Nanobody design against a bacterial DUF4160 domain-containing protein

The target is a bacterial protein containing a DUF4160 domain, and the sequence here may represent just one domain of it. The site combines a charged loop, an adjoining face of strands bearing histidines and hydrophobic side chains, and a nearby stretch with an exposed glutamate. All structures and binding effects described here are computed, and none has been measured.

Target sequence: MPTLKRFTNCRIEIRSRDHMPPHFHVVMSDGRNCLVEIDSLEVFGEVKVFEIAEVIEWASNNKEQLMQEWKKWRP

Starting nanobody: QVQLQESGGGLVQTGGSLRLSCKASGRTLSILEMAWSRQAPGKQREFVASIMVYFGTTYYSGSVKGRFTVSRDNAKETVYLQMNDLKPEDSAVYYCAARRIANYDPESDDFDYWGRGTQVTVSS

Predicted complex (target, then binder):
Amino acid sequence: MPTLKRFTNCRIEIRSRDHMPPHFHVVMSDGRNCLVEIDSLEVFGEVKVFEIAEVIEWASNNKEQLMQEWKKWRP
Amino acid sequence: QVQLQESGGGLVQTGGSLRLSCKASGRTLSILEMAWSRQAPGKQREFVASIMVYFGTTYYSGSVKGRFTVSRDNAKETVYLQMNDLKPEDSAVYYCAARRIANYDPESDDFDYWGRGTQVTVSS
Repeated sequence: MPTLKRFTNCRIEIRSRDHMPPHFHVVMSDGRNCLVEIDSLEVFGEVKVFEIAEVIEWASNNKEQLMQEWKKWRP
Repeated sequence: QVQLQESGGGLVQTGGSLRLSCKASGRTLSILEMAWSRQAPGKQREFVASIMVYFGTTYYSGSVKGRFTVSRDNAKETVYLQMNDLKPEDSAVYYCAARRIANYDPESDDFDYWGRGTQVTVSS
């Protein structure tokens, strides 16, 4: 489990699986977490979008890096 | 903070069908994946099937693929396991499980929450 990037109050991780939309996990310092779909940047889980605005802004500018990391965990 | 309760187990003839249910309660928005595992006497617990709560993606062990279907009712916070064409080797205690972060291996046994299990017995 490598942390892909750290932010002020959270970090993001990629845990790829076959047959899933490309996504990353956001792990909050308070123990909550969510999923973010890379293509749409839609957020799923108990974390609200405004709590991770910094992550969403970074992700919107770094989708190619995120897709490369997603593909590393798959042949 | 999450409770899982299975129901629907019982005795069924070879070739028959049975549907298991698992109701989640508590802090259910924290759950990203729910699964079914089973354990027969003298054997290790083994993965059966799982569903990603938000994406709906499903995974099946090779031994049940094509016979079992996992599904979820969003409104009821309930996951189902439809078991068709049951065989004596499917006899086991079936456990519902859930995790807060998906594992890259869906068959990993590292779930955060487990139910108490429900017995399924398939007679010859």

Numbering is sequential along each chain and follows no antibody scheme. At the start, the binder's CDR1 lies by target Leu35 and Glu46, its CDR2 covers target Met20 and Phe44, and its CDR3 runs along target Arg15 to Arg17. Each step alters the current lead, initially this starting nanobody, and is compared with it.

Step 1. L29K+N103G+Y104D changes two loops. Binder Leu29 rests against target Glu46, the backbone of Asn103 hydrogen-bonds to target Arg17, and Tyr104 lies on target Arg15. Predicted affinity falls. The variant has no reliable pose, so its contacts cannot explain the loss or single out a change.

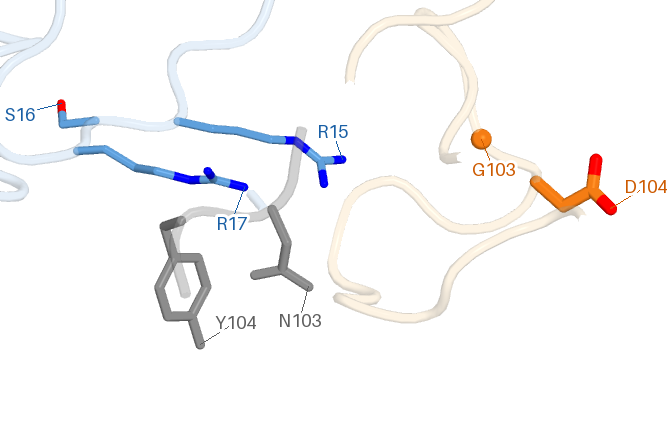
Y104D and N103G, overlaid on the earlier pose near target Arg15, Ser16 and Arg17, with old side chains gray, new ones orange and target residues blue. Each close-up shows one of several predicted models, with close polar atoms joined by dashes; some don't hold up in repeat predictions, and the text doesn't count them.

Step 2. S30Y+T57S enlarges a CDR1 serine that grazes target Asn33 and Glu46, and trims a CDR2 threonine that sits against target His19 and Met20. Predicted affinity falls sharply, and the binder's placement becomes uncertain. Crowding at position 30 and loss of the threonine's methyl group are both possible causes.

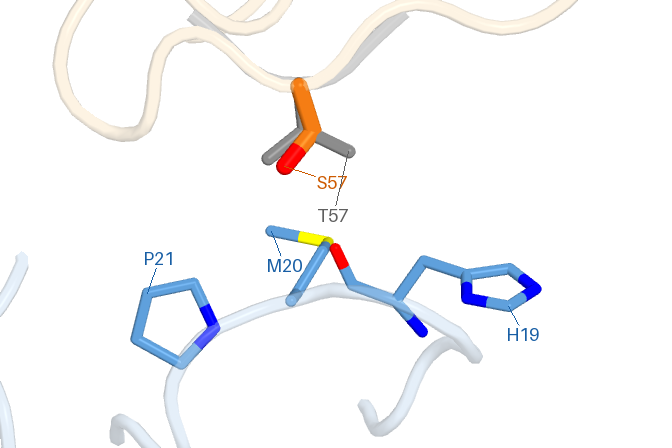
T57S, overlaid on the earlier pose beside target His19, Met20 and Pro21.

Step 3. F55M+P106T replaces CDR2 Phe55, nestled among target Met20, Pro21, His23, Leu35 and Phe44, and CDR3 Pro106, which leans on target Arg17. The result is a fall in predicted affinity. Met55 misses His23 and Leu35, Thr106 only brushes Arg17, and binder Glu33 loses its salt bridge to that arginine. A flexible methionine probably fills the hydrophobic patch less well than a ring, though either change could be responsible.

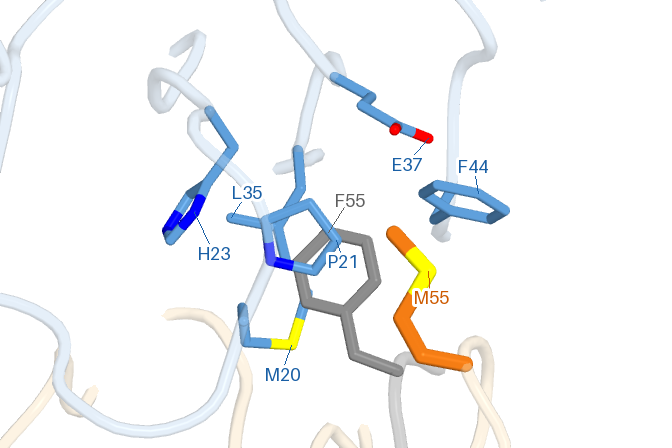
F55M among target Met20, Pro21, His23, Leu35 and Phe44.

Step 4. L29K+A102Y alters binder Leu29, against target Glu46, and CDR3 Ala102, which scarcely reaches target Arg15, Arg17 and His25. Predicted affinity rises, and this variant becomes the current lead. Tyr102 lies against target Arg17, Met20 and His25, and hydrogen-bonds to His23 and, through its backbone, to Arg15. Lys29 keeps the Glu46 contact but comes near the like charge of target Lys48. The tyrosine plausibly fills space that alanine leaves empty, with a polar tip suited to histidine, but its effect is not isolated.

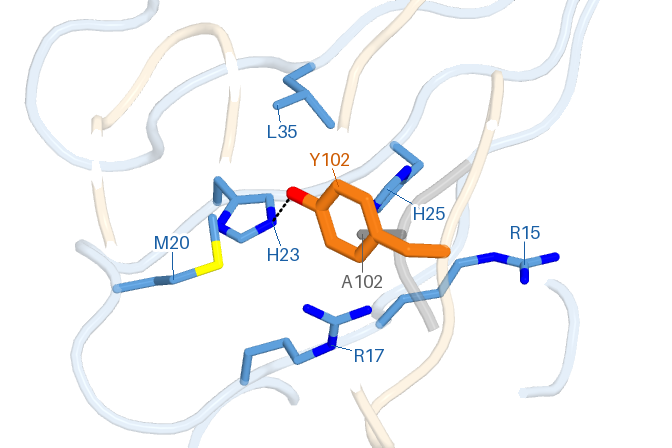
A102Y with target Arg15, Arg17, Met20, His23 and His25.

Step 5. R99A removes a CDR3 arginine whose positive charge sits close to target Arg17. Predicted affinity falls. Ala99 makes no lasting contact with the target, and the contacts do not explain why relieving an apparent repulsion should hurt. Arg99 may help support its own loop.

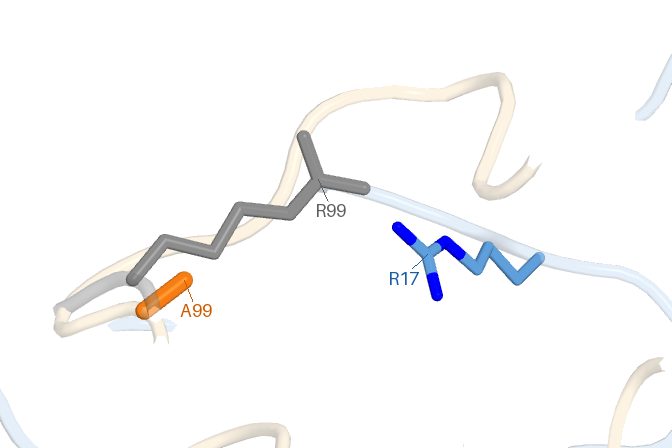
R99A near target Arg17.

Step 6. P106G substitutes glycine for the binder proline beside target Arg17. A large fall in predicted affinity follows. Gly106 is out of steady contact and the binder shifts, parting its Leu32, Phe55 and Thr57 from target Leu35, His23 and Met20, respectively. Proline restricts the backbone while glycine frees it, so the proline may be holding CDR3 in shape.

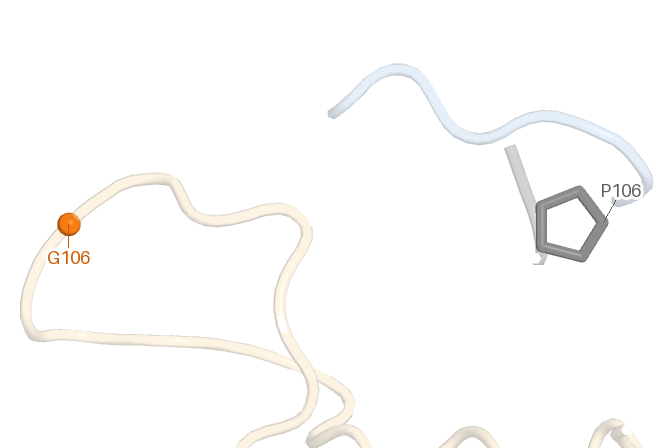
P106G, with the old binder overlaid on the new pose and no target residue close enough to be drawn.

Step 7. Y54G strips away the CDR2 ring that covers target Phe44 and Gly45. Predicted affinity falls steeply, and no dependable pose emerges. The likely cost is lost packing over this aromatic residue and its small neighbor, perhaps together with a looser CDR2.

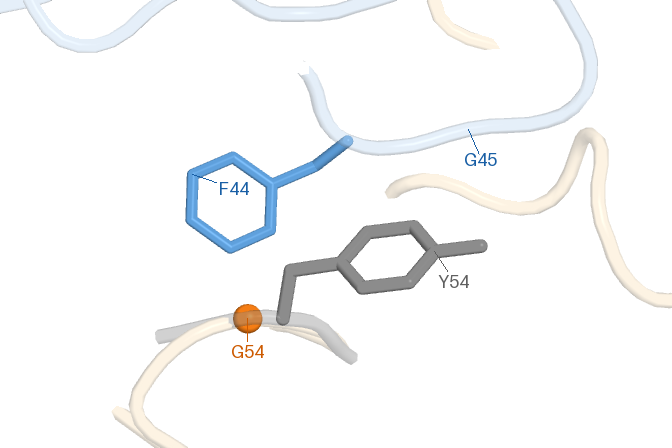
Y54G, overlaid on the earlier pose by target Phe44 and Gly45.

Step 8. P106Y puts a large aromatic side chain in place of the binder proline next to target Arg17. Predicted affinity falls by a wide margin. Tyr106 meets target Arg15 and hydrogen-bonds to His25, but the pose moves and binder Tyr102 leaves target Arg17 and Met20. With both glycine and tyrosine faring badly, proline's backbone constraint seems more valuable than extra contacts here.

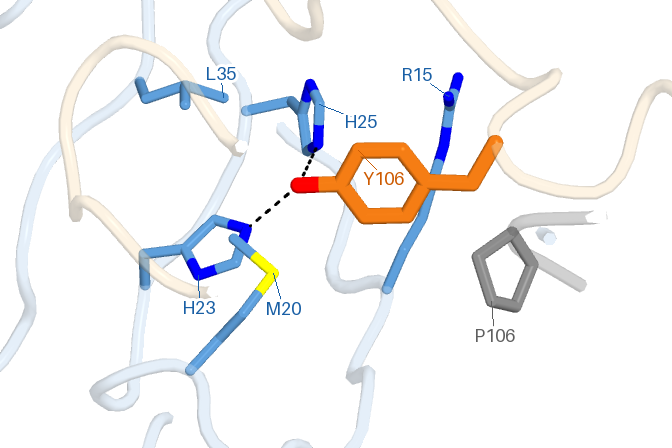
P106Y near target Arg15, His23 and His25, with the old binder overlaid on the new pose.

Step 9. S30D+F55Y+I101F touches all three loops. Binder Ser30 skims target Glu46, Phe55 occupies the patch around target Met20 and Phe44, and Ile101 rests on target Arg15. Predicted affinity falls heavily, leaving the pose unresolved. An acid beside Glu46, a hydroxyl in a hydrophobic patch and extra bulk at 101 are all candidate causes.

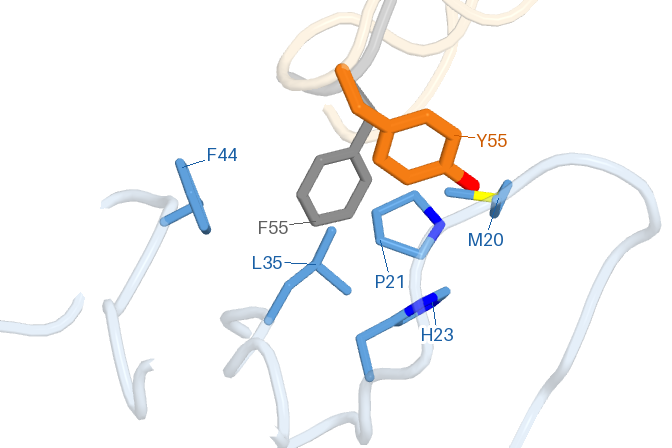
F55Y, overlaid on the earlier pose among target Met20, Pro21, His23, Leu35 and Phe44.

Step 10. S30T+L32F+Y102H changes binder Ser30, at the edge of target Glu46, Leu32, against target Leu35, and Tyr102, which spans target Arg15, Arg17, Met20, His23 and His25. The fall in predicted affinity is large. In a shifted pose, Thr30 meets Glu46 and Phe32 adds Met20. His102 keeps the backbone bond to Arg15 but trades the tyrosine's other partners for target Asn33. Its shorter reach may be the problem, although the bulkier Phe32 could also displace the binder.

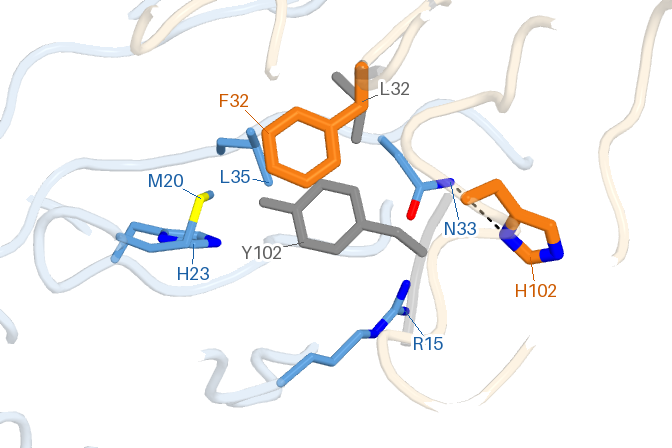
Y102H and L32F near target Arg15, Met20, His23, Asn33 and Leu35, with the old binder overlaid on the new pose.

Step 11. I101R+Y104I replaces binder Ile101, on target Arg15, and Tyr104, now only lightly touching target Ser16 and Arg17. Predicted affinity falls markedly. Ile104 settles against Ser16 and Arg17, but Arg101 merely grazes target Asn33, and binder Tyr102 loses its backbone bond to Arg15. Exchanging a compact hydrophobic contact for a positive charge near Arg15 may disturb the loop's alignment.

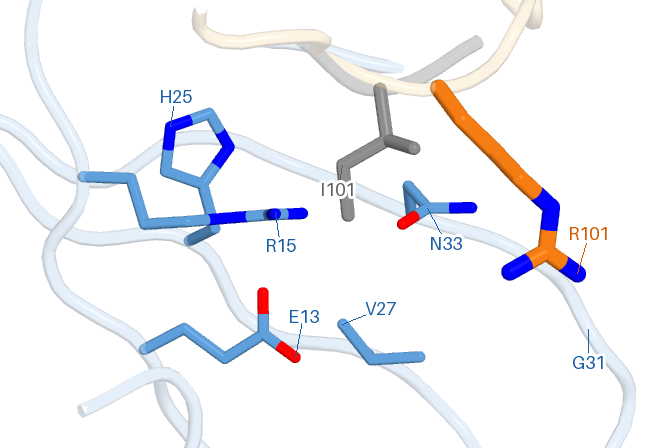
I101R near target Arg15, His25, Val27 and Asn33.

Step 12. Y54F removes only the hydroxyl from the binder ring over target Phe44 and Gly45. Predicted affinity falls sharply. Phe54 keeps Phe44 but loses Gly45, and the binder moves, breaking the bond from its Thr57 to the backbone of target His19. Taken with Y54G, this suggests that the whole tyrosine matters, although no hydrogen bond to the target accounts for the hydroxyl's importance.

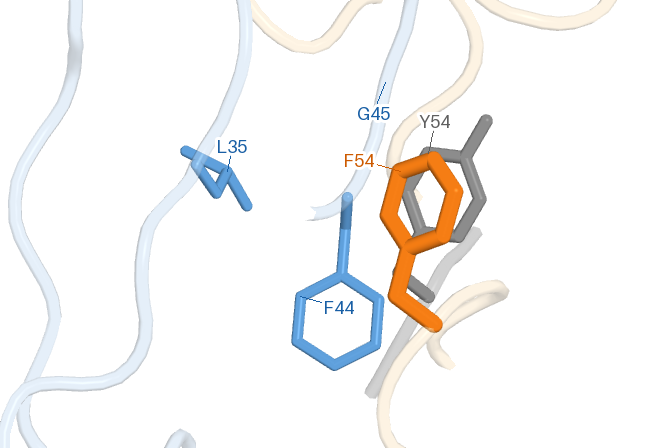
Y54F beside target Leu35, Phe44 and Gly45.

Step 13. N103G+Y104D+D109L falls entirely within CDR3. Binder Asn103 bonds through its backbone to target Arg17, Tyr104 brushes target Ser16 and Arg17, and Asp109 has no steady partner on the target. Predicted affinity rises, and the three changes join the current lead. Gly103 preserves the backbone bond, while Asp104 lies against target Arg15 and hydrogen-bonds to the Ser16 backbone. Binder Lys29 gains a backbone bond to target Glu46, and Leu109 stays out of contact. An acid may suit this arginine-rich loop, but N103G and Y104D also appear in step 1, so their effect seems to depend on context, here Tyr102 or Leu109.

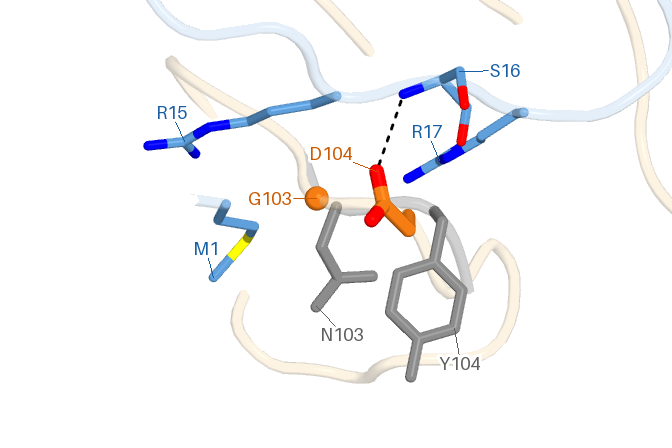
Y104D and N103G with target Met1, Arg15, Ser16 and Arg17.

Step 14. R100L+Y102N+G103W alters three binder residues whose backbones bond to target Asn33, Arg15 and Arg17, respectively. Tyr102 also engages target Arg17, Met20, His23, His25 and Leu35. Predicted affinity takes a large fall. The pose shifts, Leu100 and Trp103 find no steady partners, and Asn102 retains only the bond to Arg15. Losing both the ring's packing and two backbone bonds probably unseats CDR3.

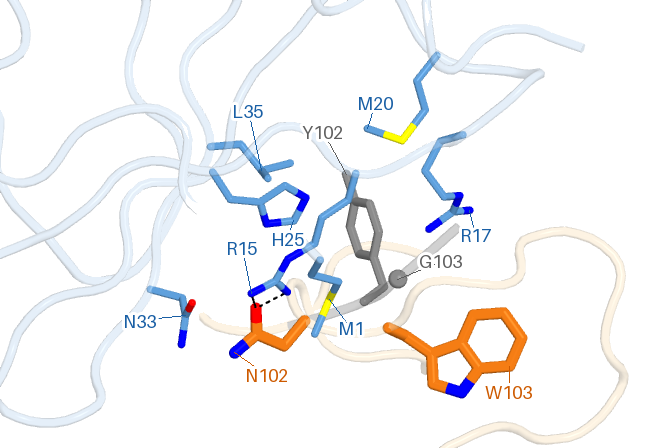
Y102N and G103W near target Arg15, Arg17, Met20 and His25, with Asn33 and Leu35 also drawn.

Step 15. D104R reverses the charge of the binder residue that touches target Arg15 and bonds to the Ser16 backbone. Predicted affinity rises, making this the current lead. Arg104 lies against target Met1, Arg15, Ser16 and Trp73 and hydrogen-bonds to the Trp73 backbone, while binder Lys29 gives up its backbone bond to target Glu46. Reach and hydrogen bonding appear to outweigh the like charge of Arg15, so a negative charge is not required here.

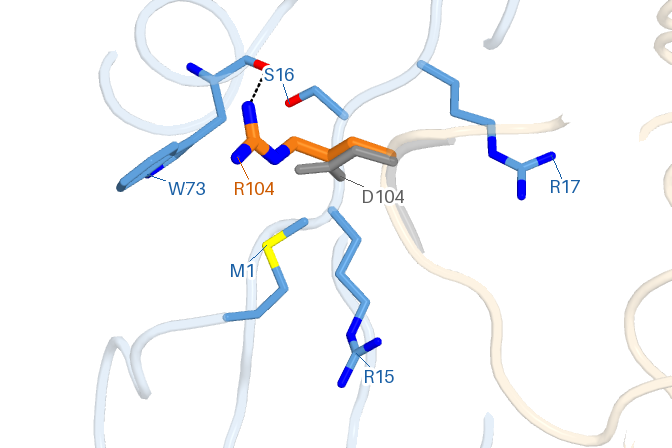
D104R among target Met1, Arg15, Ser16, Arg17 and Trp73.

Step 16. S30W+R100N changes binder Ser30, in slight contact with target Glu46, and Arg100, which bonds to the backbone of target Gly31 and through its own backbone to target Asn33. Predicted affinity falls a long way, and the model cannot place the binder with confidence. Tryptophan may crowd the interface, or asparagine may be too short to reach Gly31.

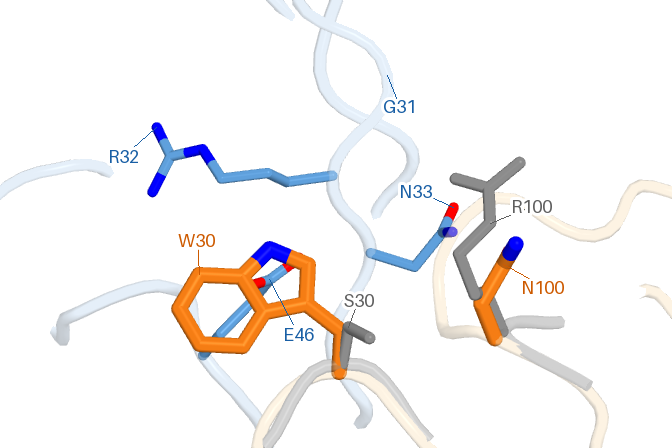
S30W and R100N, overlaid on the earlier pose near target Gly31, Arg32, Asn33 and Glu46.

The best design overall comes from step 15 and carries L29K+A102Y+N103G+Y104R+D109L relative to the start. Its predicted affinity is far higher, and its interface is modelled with confidence.

Final nanobody: QVQLQESGGGLVQTGGSLRLSCKASGRTKSILEMAWSRQAPGKQREFVASIMVYFGTTYYSGSVKGRFTVSRDNAKETVYLQMNDLKPEDSAVYYCAARRIYGRDPESLDFDYWGRGTQVTVSS

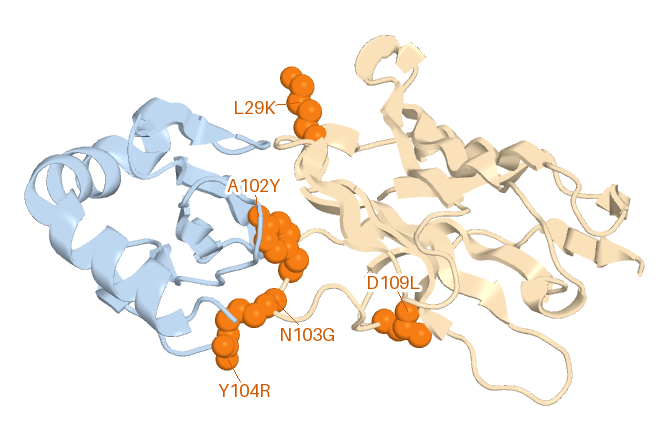
The final complex, with the target pale blue, the binder pale orange and side chains that differ from the start as orange spheres.

The predictions favor a binder that covers the target's hydrophobic patch with aromatic rings and runs CDR3 along its Arg15 to Arg17 loop. On the binder, single changes support Tyr54 with its hydroxyl, Arg99, Pro106 and a long, hydrogen-bonding Arg104 that reaches target Trp73. Combined changes suggest keeping Phe55 between target Met20 and Phe44, hydrophobic Ile101 on target Arg15, and Tyr102 by target His23 and His25. They also favor preserving the backbone bonds from binder positions 100, 102 and 103.

The predictions argue against shrinking the rings at 54 and 102 or replacing Pro106. Every variant that alters Ser30 also fares much worse, though always alongside other changes. Charge alone is a poor guide at this site, since the favored Arg99 and Arg104 both sit beside target arginines.